The surface this binder covers is built around a target helix that presents a phenylalanine and a tryptophan side by side, with charged residues nearby and a proline-containing loop alongside. The target is a baseplate J/gp47 family protein from Anaerolactibacter massiliensis, and the binder is a 63-residue minibinder. Every structure we discuss, and every verdict on whether a substitution helps, harms or preserves binding, is computed rather than measured.

Here is the target, possibly one domain of the full protein: PPDRHSTTGTEDAYKFWIRSFNQEITDARVFSNAPGEVDVCFLLNDEVPSQSVVKALQAYLEDPTIKPLNDKIVVSAPKEVSYDVSFTYWINSSDRNTATTIQSEVEKAVDEYATWQRSKIGRDINPSELVKRVILAGAKRVELKAPAFTKIGDTDLAKLGSKTITYGGLEDD

And here is the starting binder: DDDDDLFGLNNPGVTFTEEEAVGGLKMAKKKIKDPKRFERLARPVSKKIVDDISFDELMKKVQ

Modelled complex:
Amino acid sequence: PPDRHSTTGTEDAYKFWIRSFNQEITDARVFSNAPGEVDVCFLLNDEVPSQSVVKALQAYLEDPTIKPLNDKIVVSAPKEVSYDVSFTYWINSSDRNTATTIQSEVEKAVDEYATWQRSKIGRDINPSELVKRVILAGAKRVELKAPAFTKIGDTDLAKLGSKTITYGGLEDD
Amino acid sequence: DDDDDLFGLNNPGVTFTEEEAVGGLKMAKKKIKDPKRFERLARPVSKKIVDDISFDELMKKVQ
Repeated sequence: PPDRHSTTGTEDAYKFWIRSFNQEITDARVFSNAPGEVDVCFLLNDEVPSQSVVKALQAYLEDPTIKPLNDKIVVSAPKEVSYDVSFTYWINSSDRNTATTIQSEVEKAVDEYATWQRSKIGRDINPSELVKRVILAGAKRVELKAPAFTKIGDTDLAKLGSKTITYGGLEDD
Repeated sequence: DDDDDLFGLNNPGVTFTEEEAVGGLKMAKKKIKDPKRFERLARPVSKKIVDDISFDELMKKVQ
């Protein structure tokens, strides 16, 4: 739903120029709310870009050989929105011989979730995705306290704050 | 000036989707009126499109 006002041709065109600017741009959002208005928001190496890189991209897109005369371009960095991860999980007693390995895989799954979550501007925080990854890592059951589902704005970026992962022990079916 | 690496030739790792390339080249075509000059600058772009499209097909889409 956040892209319903996009115009495919114009936005794809600006993505072409944005990619031409710097291969380390790992995500970009381009949208237009009115004819001739172009808003650009981007990540450099999955990180919020510095103001100097923002200004550099702005100047690049303003080049008369790139920018249509009537376009007004605004380049910005995404605003970070912090979220926490907090849950308890249990391992099936039938997996007791691999429980230490599963605990390690759960820790890894959370780190991978956090990386995935921050890799795309405007990605909503969906706790179901986190729980899915923890279950696939080998957990039998998860009791989640945080995060709750959170809609993330089109130019916002969810960034992990604190995490508290509690191993609850073995649990029979 | 006109031979600057406008289309990403200075970024050797750059790739584009077909849609991005068509859109970007349409914008550039409005600025570059000489068809031979446009084609010279556009041809390297066709080599950096991840989708399977020939240069001739790309130029048809950019028209």

We begin with Lys31Tyr, in the binder's first helix. The lysine hydrogen-bonds to the backbone of target Pro64 and Lys67 and rests against Thr65. Predicted binding is greatly reduced. The variant cannot be placed reliably on the target, perhaps because a rigid ring with one hydroxyl cannot bridge backbone carbonyls as lysine's amino group can.

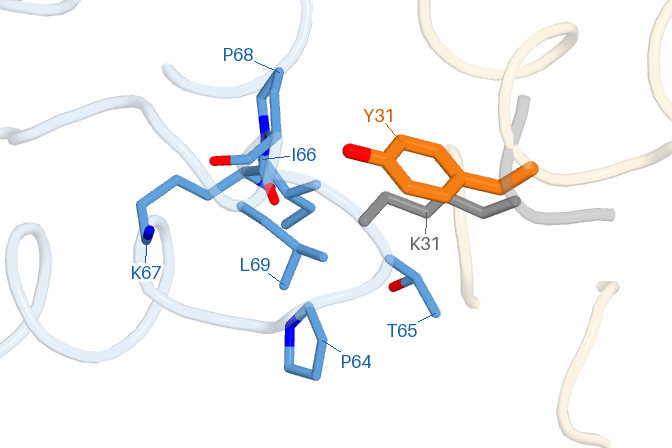
Lys31Tyr beside target Pro64 to Leu69, with the old side chain gray, the new one orange and target residues blue. Each close-up shows one of several predicted models, with close polar atoms joined by dashes; the description keeps to bonds found in a majority of the models.

Ala28Ser changes a residue on the same helix that lies against target Trp17. Predicted affinity decreases sharply, and no dependable binding arrangement emerges. A hydroxyl is probably a poor partner for this part of the indole ring, since burying it costs hydrogen bonds to water.

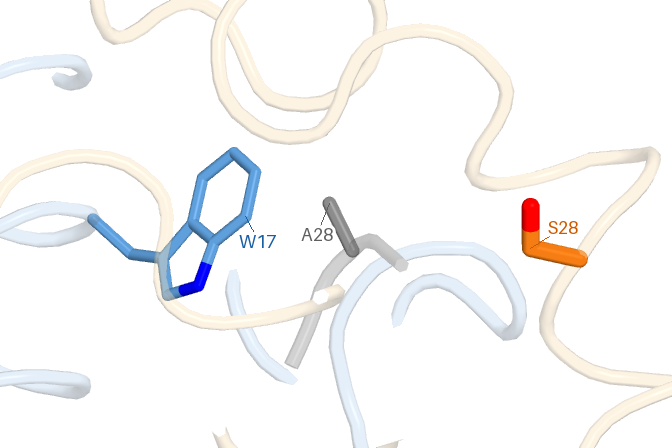
Ala28Ser near target Trp17, overlaid on the earlier pose.

Lys31Leu returns to the lysine that bonds to the backbone of the target loop. This substitution is predicted to impair binding severely, leaving the binder's position uncertain. Leucine keeps a hydrocarbon surface, but its side chain donates no hydrogen bonds, which suggests that lysine's tip matters.

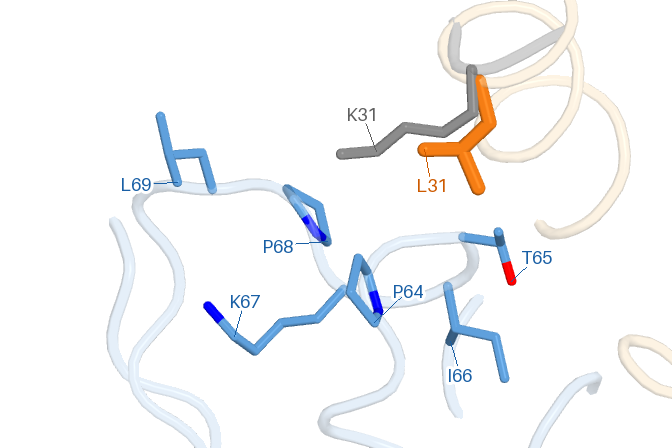
Lys31Leu with target Pro64 to Leu69, overlaid on the earlier pose.

Glu20Asp shortens a first-helix residue that contacts target Asp12, Lys15, Phe16 and Arg19, forming a salt bridge with the arginine. Predicted binding falls steeply, and the modelled complex is unreliable. The charge is the same, so the likely problem is reach: one methylene fewer may compromise both salt bridge and packing.

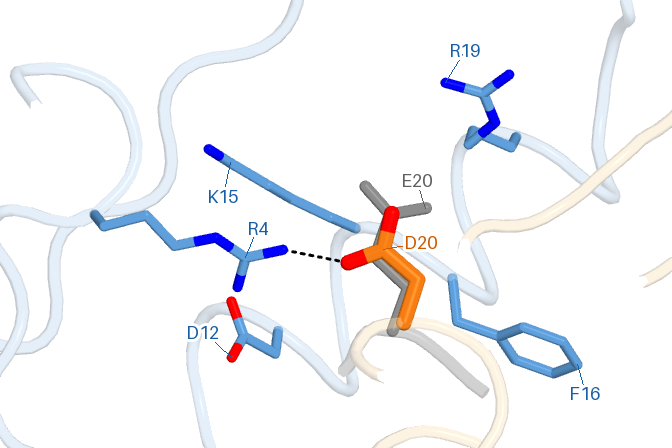
Glu20Asp among target Asp12, Lys15, Phe16 and Arg19.

Next door in the binder, Ala21His replaces a methyl group that only grazes target Phe16. The result is a large decrease in predicted affinity. There is no trustworthy structure to inspect, but an imidazole ring may need more room than this position offers.

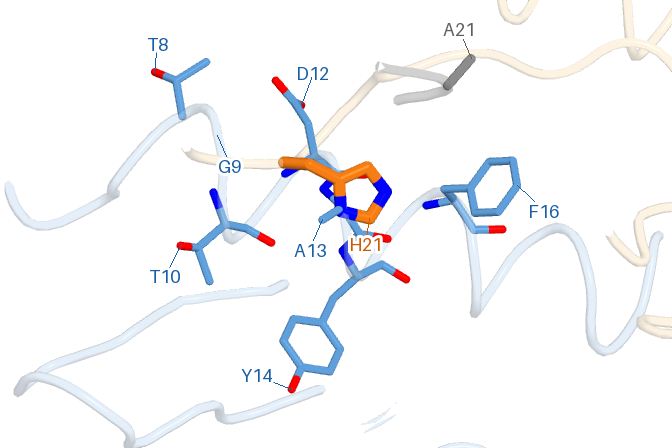
Ala21His near target Asp12, Ala13 and Phe16, overlaid on the earlier pose.

The binder has a Phe16 of its own, in the loop before its first helix, lying against target Phe16 and Arg19. With Phe16Val, predicted binding is much reduced and the docking is unresolved. A short, branched side chain presumably cannot replace a flat ring against aromatic and arginine partners.

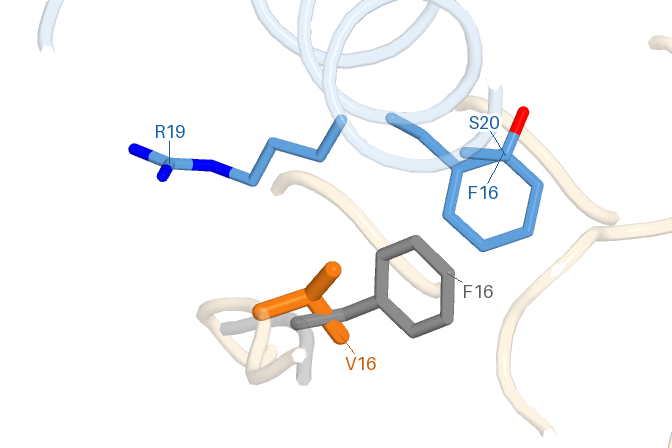
Binder Phe16Val with target Phe16, Arg19 and Ser20.

Ala28Leu puts a larger side chain where the binder's alanine meets target Trp17. Predicted binding is improved, and this variant becomes the running best. Leucine keeps the tryptophan contact and plausibly covers more of the ring, a nonpolar preference that fits the serine result. Meanwhile, binder Phe7 leaves target Phe16, reaches Thr65 and Ile66, and gains a backbone hydrogen bond to Tyr60, so some of the benefit may be indirect.

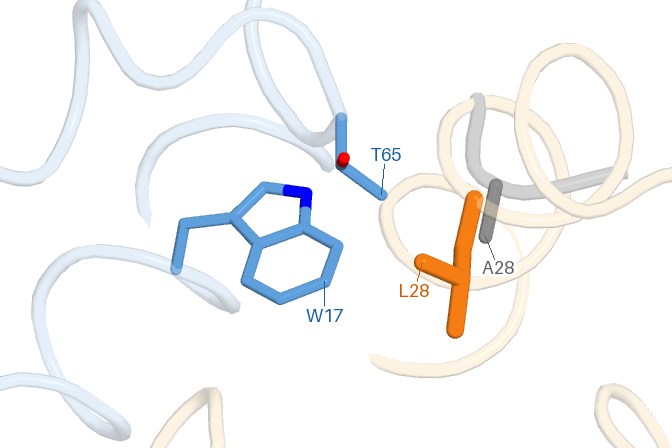
Ala28Leu beside target Trp17 and Thr65.

Carrying Leu28 forward, we come to Met27Gln. This first-helix methionine nestles among target Ala13, Tyr14, Trp17, Ile66 and Pro68. Predicted affinity drops greatly. Glutamine retains Ala13 and hydrogen-bonds to Trp17 and the Ile66 backbone, but gives up the other packing. Binder Glu19 and Glu20 also lose target Asp12, and binder Lys31 loses its bond to target Lys67. New hydrogen bonds apparently do not repay the loss of a well-filled hydrophobic pocket.

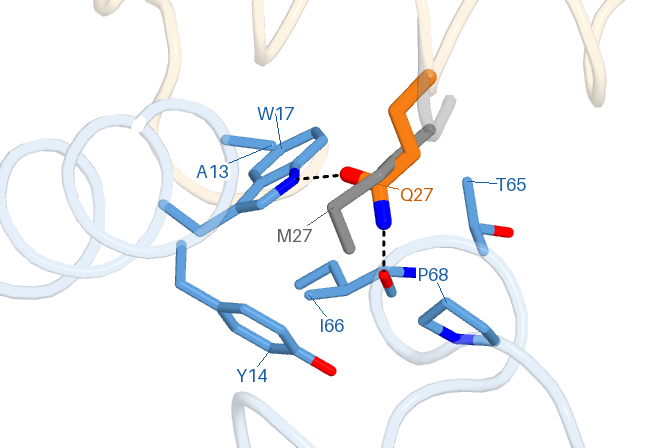
Met27Gln among target Ala13, Tyr14, Trp17, Ile66 and Pro68.

Asn11Asp adds a charge to the binder's opening loop, where the asparagine now brushes target Ser20 and Gln23. It is predicted to impair binding greatly. Aspartate still skims Gln23, while binder Val14 loses that residue and binder Phe7 gains packing with target Tyr60 and Asp63. These modest shifts do not explain so large an effect.

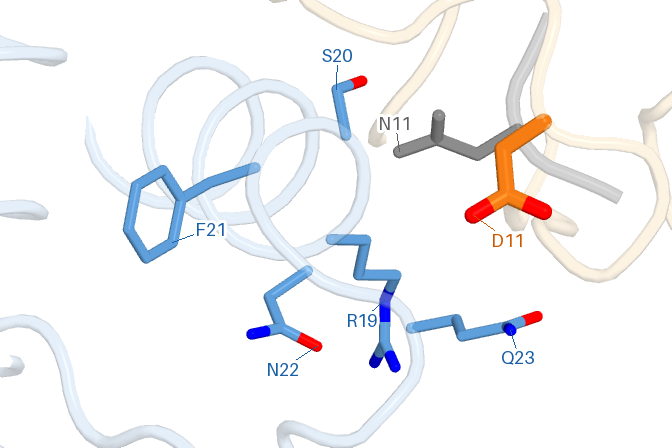
Asn11Asp alongside target Arg19 to Gln23.

Just past the binder's first helix, Ile32Phe alters a loop residue that leans on target Thr65. Predicted binding is strongly reduced, and no convincing placement is found. The longer, rigid ring may fit poorly against the target loop.

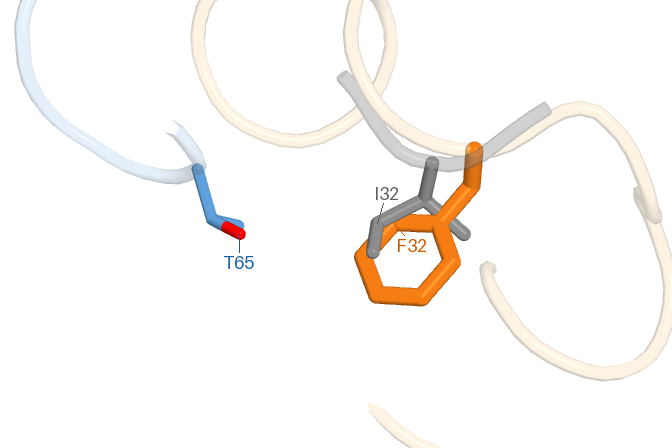
Ile32Phe next to target Thr65.

Phe16Tyr adds a hydroxyl to the binder ring that contacts target Phe16 and Arg19. Predicted affinity increases, making Phe16Tyr/Ala28Leu the running best. Tyrosine preserves both contacts and adds a hydrogen bond to target Ser20. That bond is the likely benefit, and it comes without sacrificing the aromatic surface that valine removes.

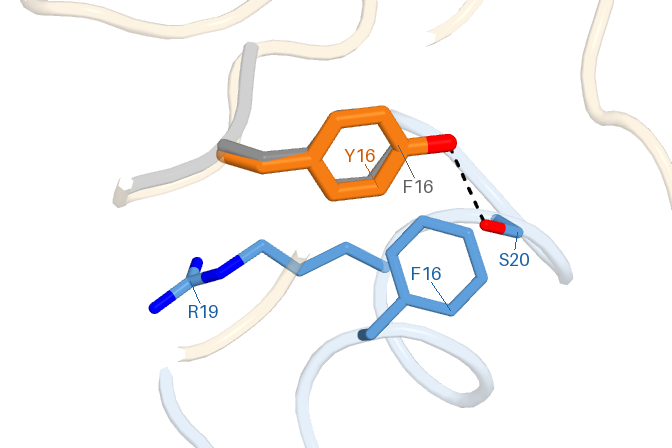
Binder Phe16Tyr with target Phe16, Arg19 and Ser20.

On that background, Met27Val replaces the methionine, which here contacts target Ala13, Tyr14, Trp17 and Pro68. Predicted binding is far weaker. Valine makes only glancing contact with target Ala13, Thr65 and Ile66. Binder Glu19 again loses target Asp12, and binder Lys31 its bond to target Lys67. Hydrophobicity alone seems insufficient when the side chain is too short to fill the pocket.

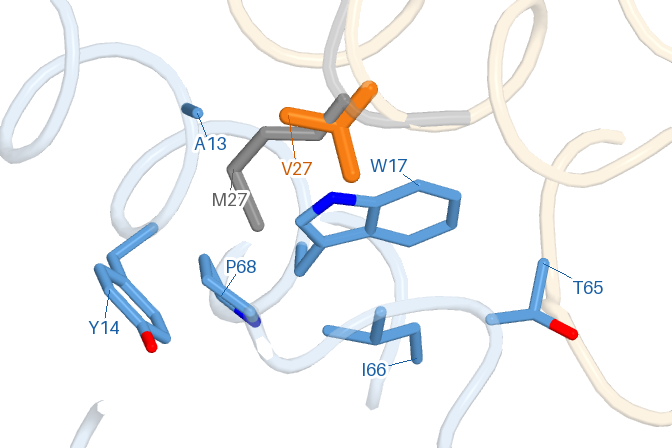
Met27Val among target Ala13, Tyr14, Trp17, Ile66 and Pro68.

Phe7Arg changes a binder loop residue that touches target Trp17, Thr65 and Ile66 and hydrogen-bonds through its backbone to Tyr60. Predicted binding is essentially unchanged, so the running best keeps phenylalanine. Arginine retains Trp17 and the Tyr60 bond but loses the other contacts, and binder Ile32 also parts from target Thr65. The tolerance may arise because the bond uses the backbone, while arginine's long stem can stand in against the tryptophan.

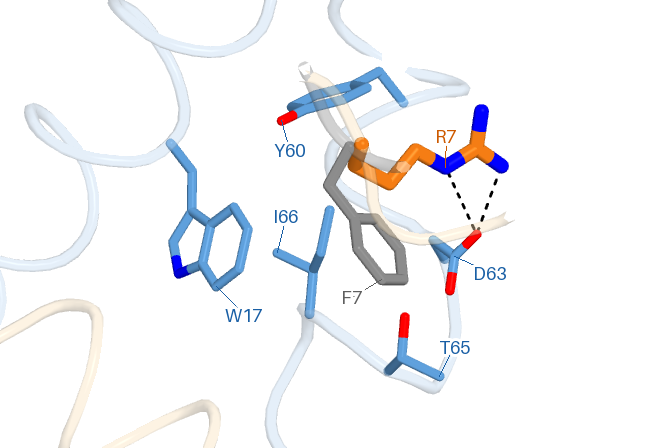
Phe7Arg with target Trp17, Tyr60, Thr65 and Ile66.

With Asn11Ser we revisit the binder asparagine, by now only in faint contact with target Gln23. Predicted affinity decreases, though less drastically than with aspartate. Serine has no lasting contact with the target. Perhaps asparagine helps shape the binder loop, but the contacts alone do not settle this.

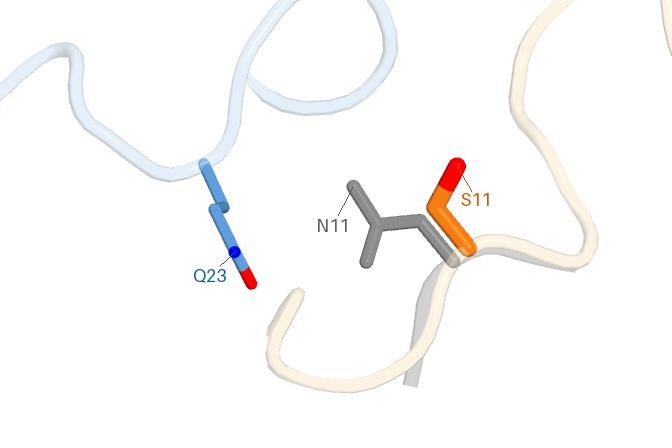
Asn11Ser near target Gln23.

Lys31Met offers a long, uncharged chain in place of the lysine that touches target Thr65 and bonds to the Pro64 and Lys67 backbone. Predicted binding suffers badly. Methionine lies against target Ile66, Lys67 and Pro68 without those hydrogen bonds, and binder Ile32 loses target Thr65. Together with tyrosine and leucine, this points to lysine's charged, hydrogen-donating tip as the feature that counts.

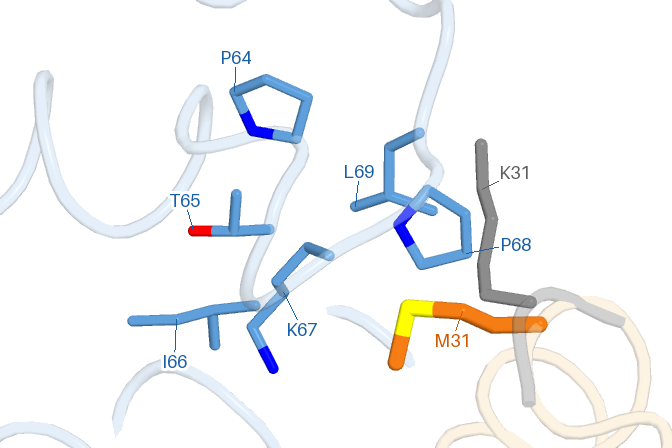
Lys31Met beside target Pro64 to Leu69.

Met27Trp brings a bulky ring system to the position enclosed by target Ala13, Tyr14, Trp17 and Pro68. The loss in predicted affinity is large. Tryptophan is modelled at a different patch, touching target Leu44 and hydrogen-bonding to Glu47, while binder Glu19 and Ile32 lose target Asp12 and Thr65, respectively. The original pocket probably cannot accommodate it.

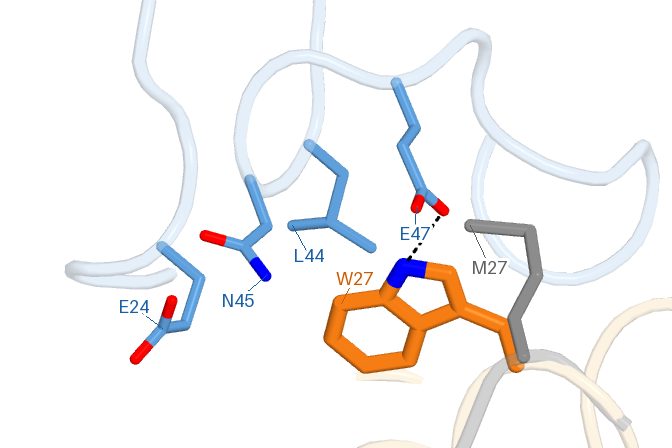
Met27Trp with target Leu44 and Glu47, the earlier binder overlaid on the new pose.

Gly8Leu adds a side chain in the binder's opening loop, where glycine just brushes target Ser20. Predicted binding stays about the same, and the substitution is not carried forward. Leucine contacts target Tyr60, Asp63 and Ile66 and bonds through its backbone to Tyr60. Binder Asn11 gains contact with target Ser20 and a bond to the Arg19 backbone. However, binder Phe7 gives up target Trp17, Thr65 and its own Tyr60 bond, so gains and losses appear to cancel.

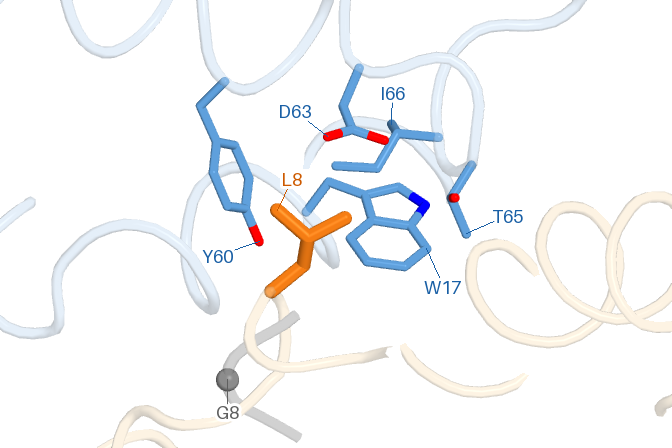
Gly8Leu with target Tyr60, Asp63 and Ile66, the earlier binder overlaid on the new pose.

Ala21Gly removes the binder methyl group that lightly meets target Phe16. This is predicted to impair binding severely, and the complex is left ill defined. So slight a contact hardly explains the result, but glycine may destabilize the helix. Alanine, being both small and helix-favoring, would avoid that problem as well as histidine's bulk.

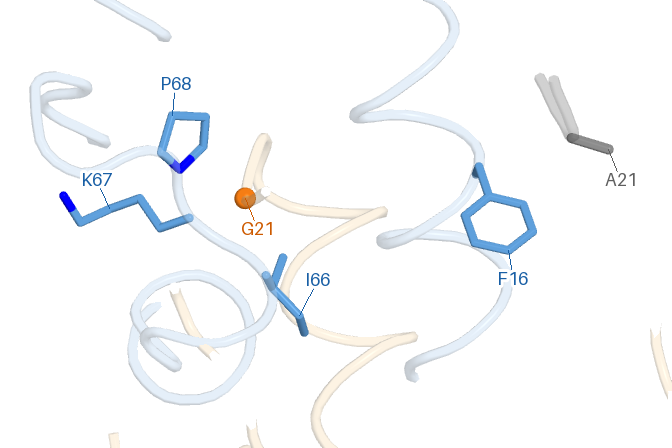
Ala21Gly with target Phe16 and Ile66 to Pro68, overlaid on the earlier pose.

Gly24Arg changes a first-helix glycine in marginal contact with target Ala13, Phe16 and Trp17. Predicted affinity decreases greatly, with no reliable fit to the target. The two helices probably approach too closely here for arginine, so sparse contact need not mean spare room.

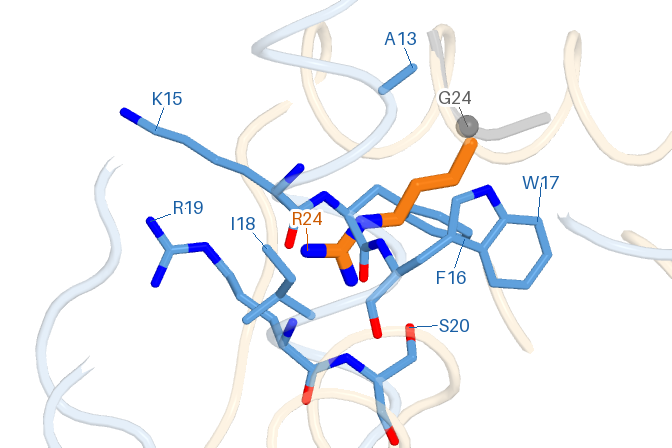
Gly24Arg near target Ala13, Phe16 and Trp17, overlaid on the earlier pose.

The best design overall is therefore Phe16Tyr/Ala28Leu. Its predicted binding is greatly improved over the start, and its interface is modelled with confidence.

Its sequence is: DDDDDLFGLNNPGVTYTEEEAVGGLKMLKKKIKDPKRFERLARPVSKKIVDDISFDELMKKVQ

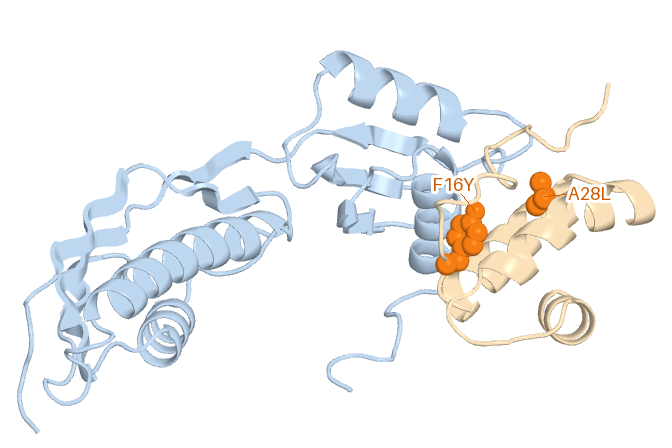
The whole complex, with the target pale blue, the binder pale orange and the Phe16Tyr/Ala28Leu side chains as orange spheres.

So what does this target want from a binder? The predictions favor a helix that brings well-fitted nonpolar side chains to target Trp17: leucine at binder position 28, and a long, flexible methionine at 27 that also reaches target Ala13, Tyr14 and Pro68. On either side, they favor polar anchors with enough reach, namely binder Glu20 for the salt bridge to target Arg19 and binder Lys31 for the backbone of the target loop. At binder position 16 they favor an aromatic ring against target Phe16 and Arg19, preferably tyrosine, which also bonds to Ser20.

The predictions also favor keeping the binder's Gly24, Ala21, Ile32 and Asn11, while positions 7 and 8 each tolerate the one substitution tried. They argue against serine at 28, a polar, short or oversized replacement at 27, shortening Glu20, losing the ring at 16 or the amino group at 31, glycine at 21, and added bulk at 21, 24 or 32.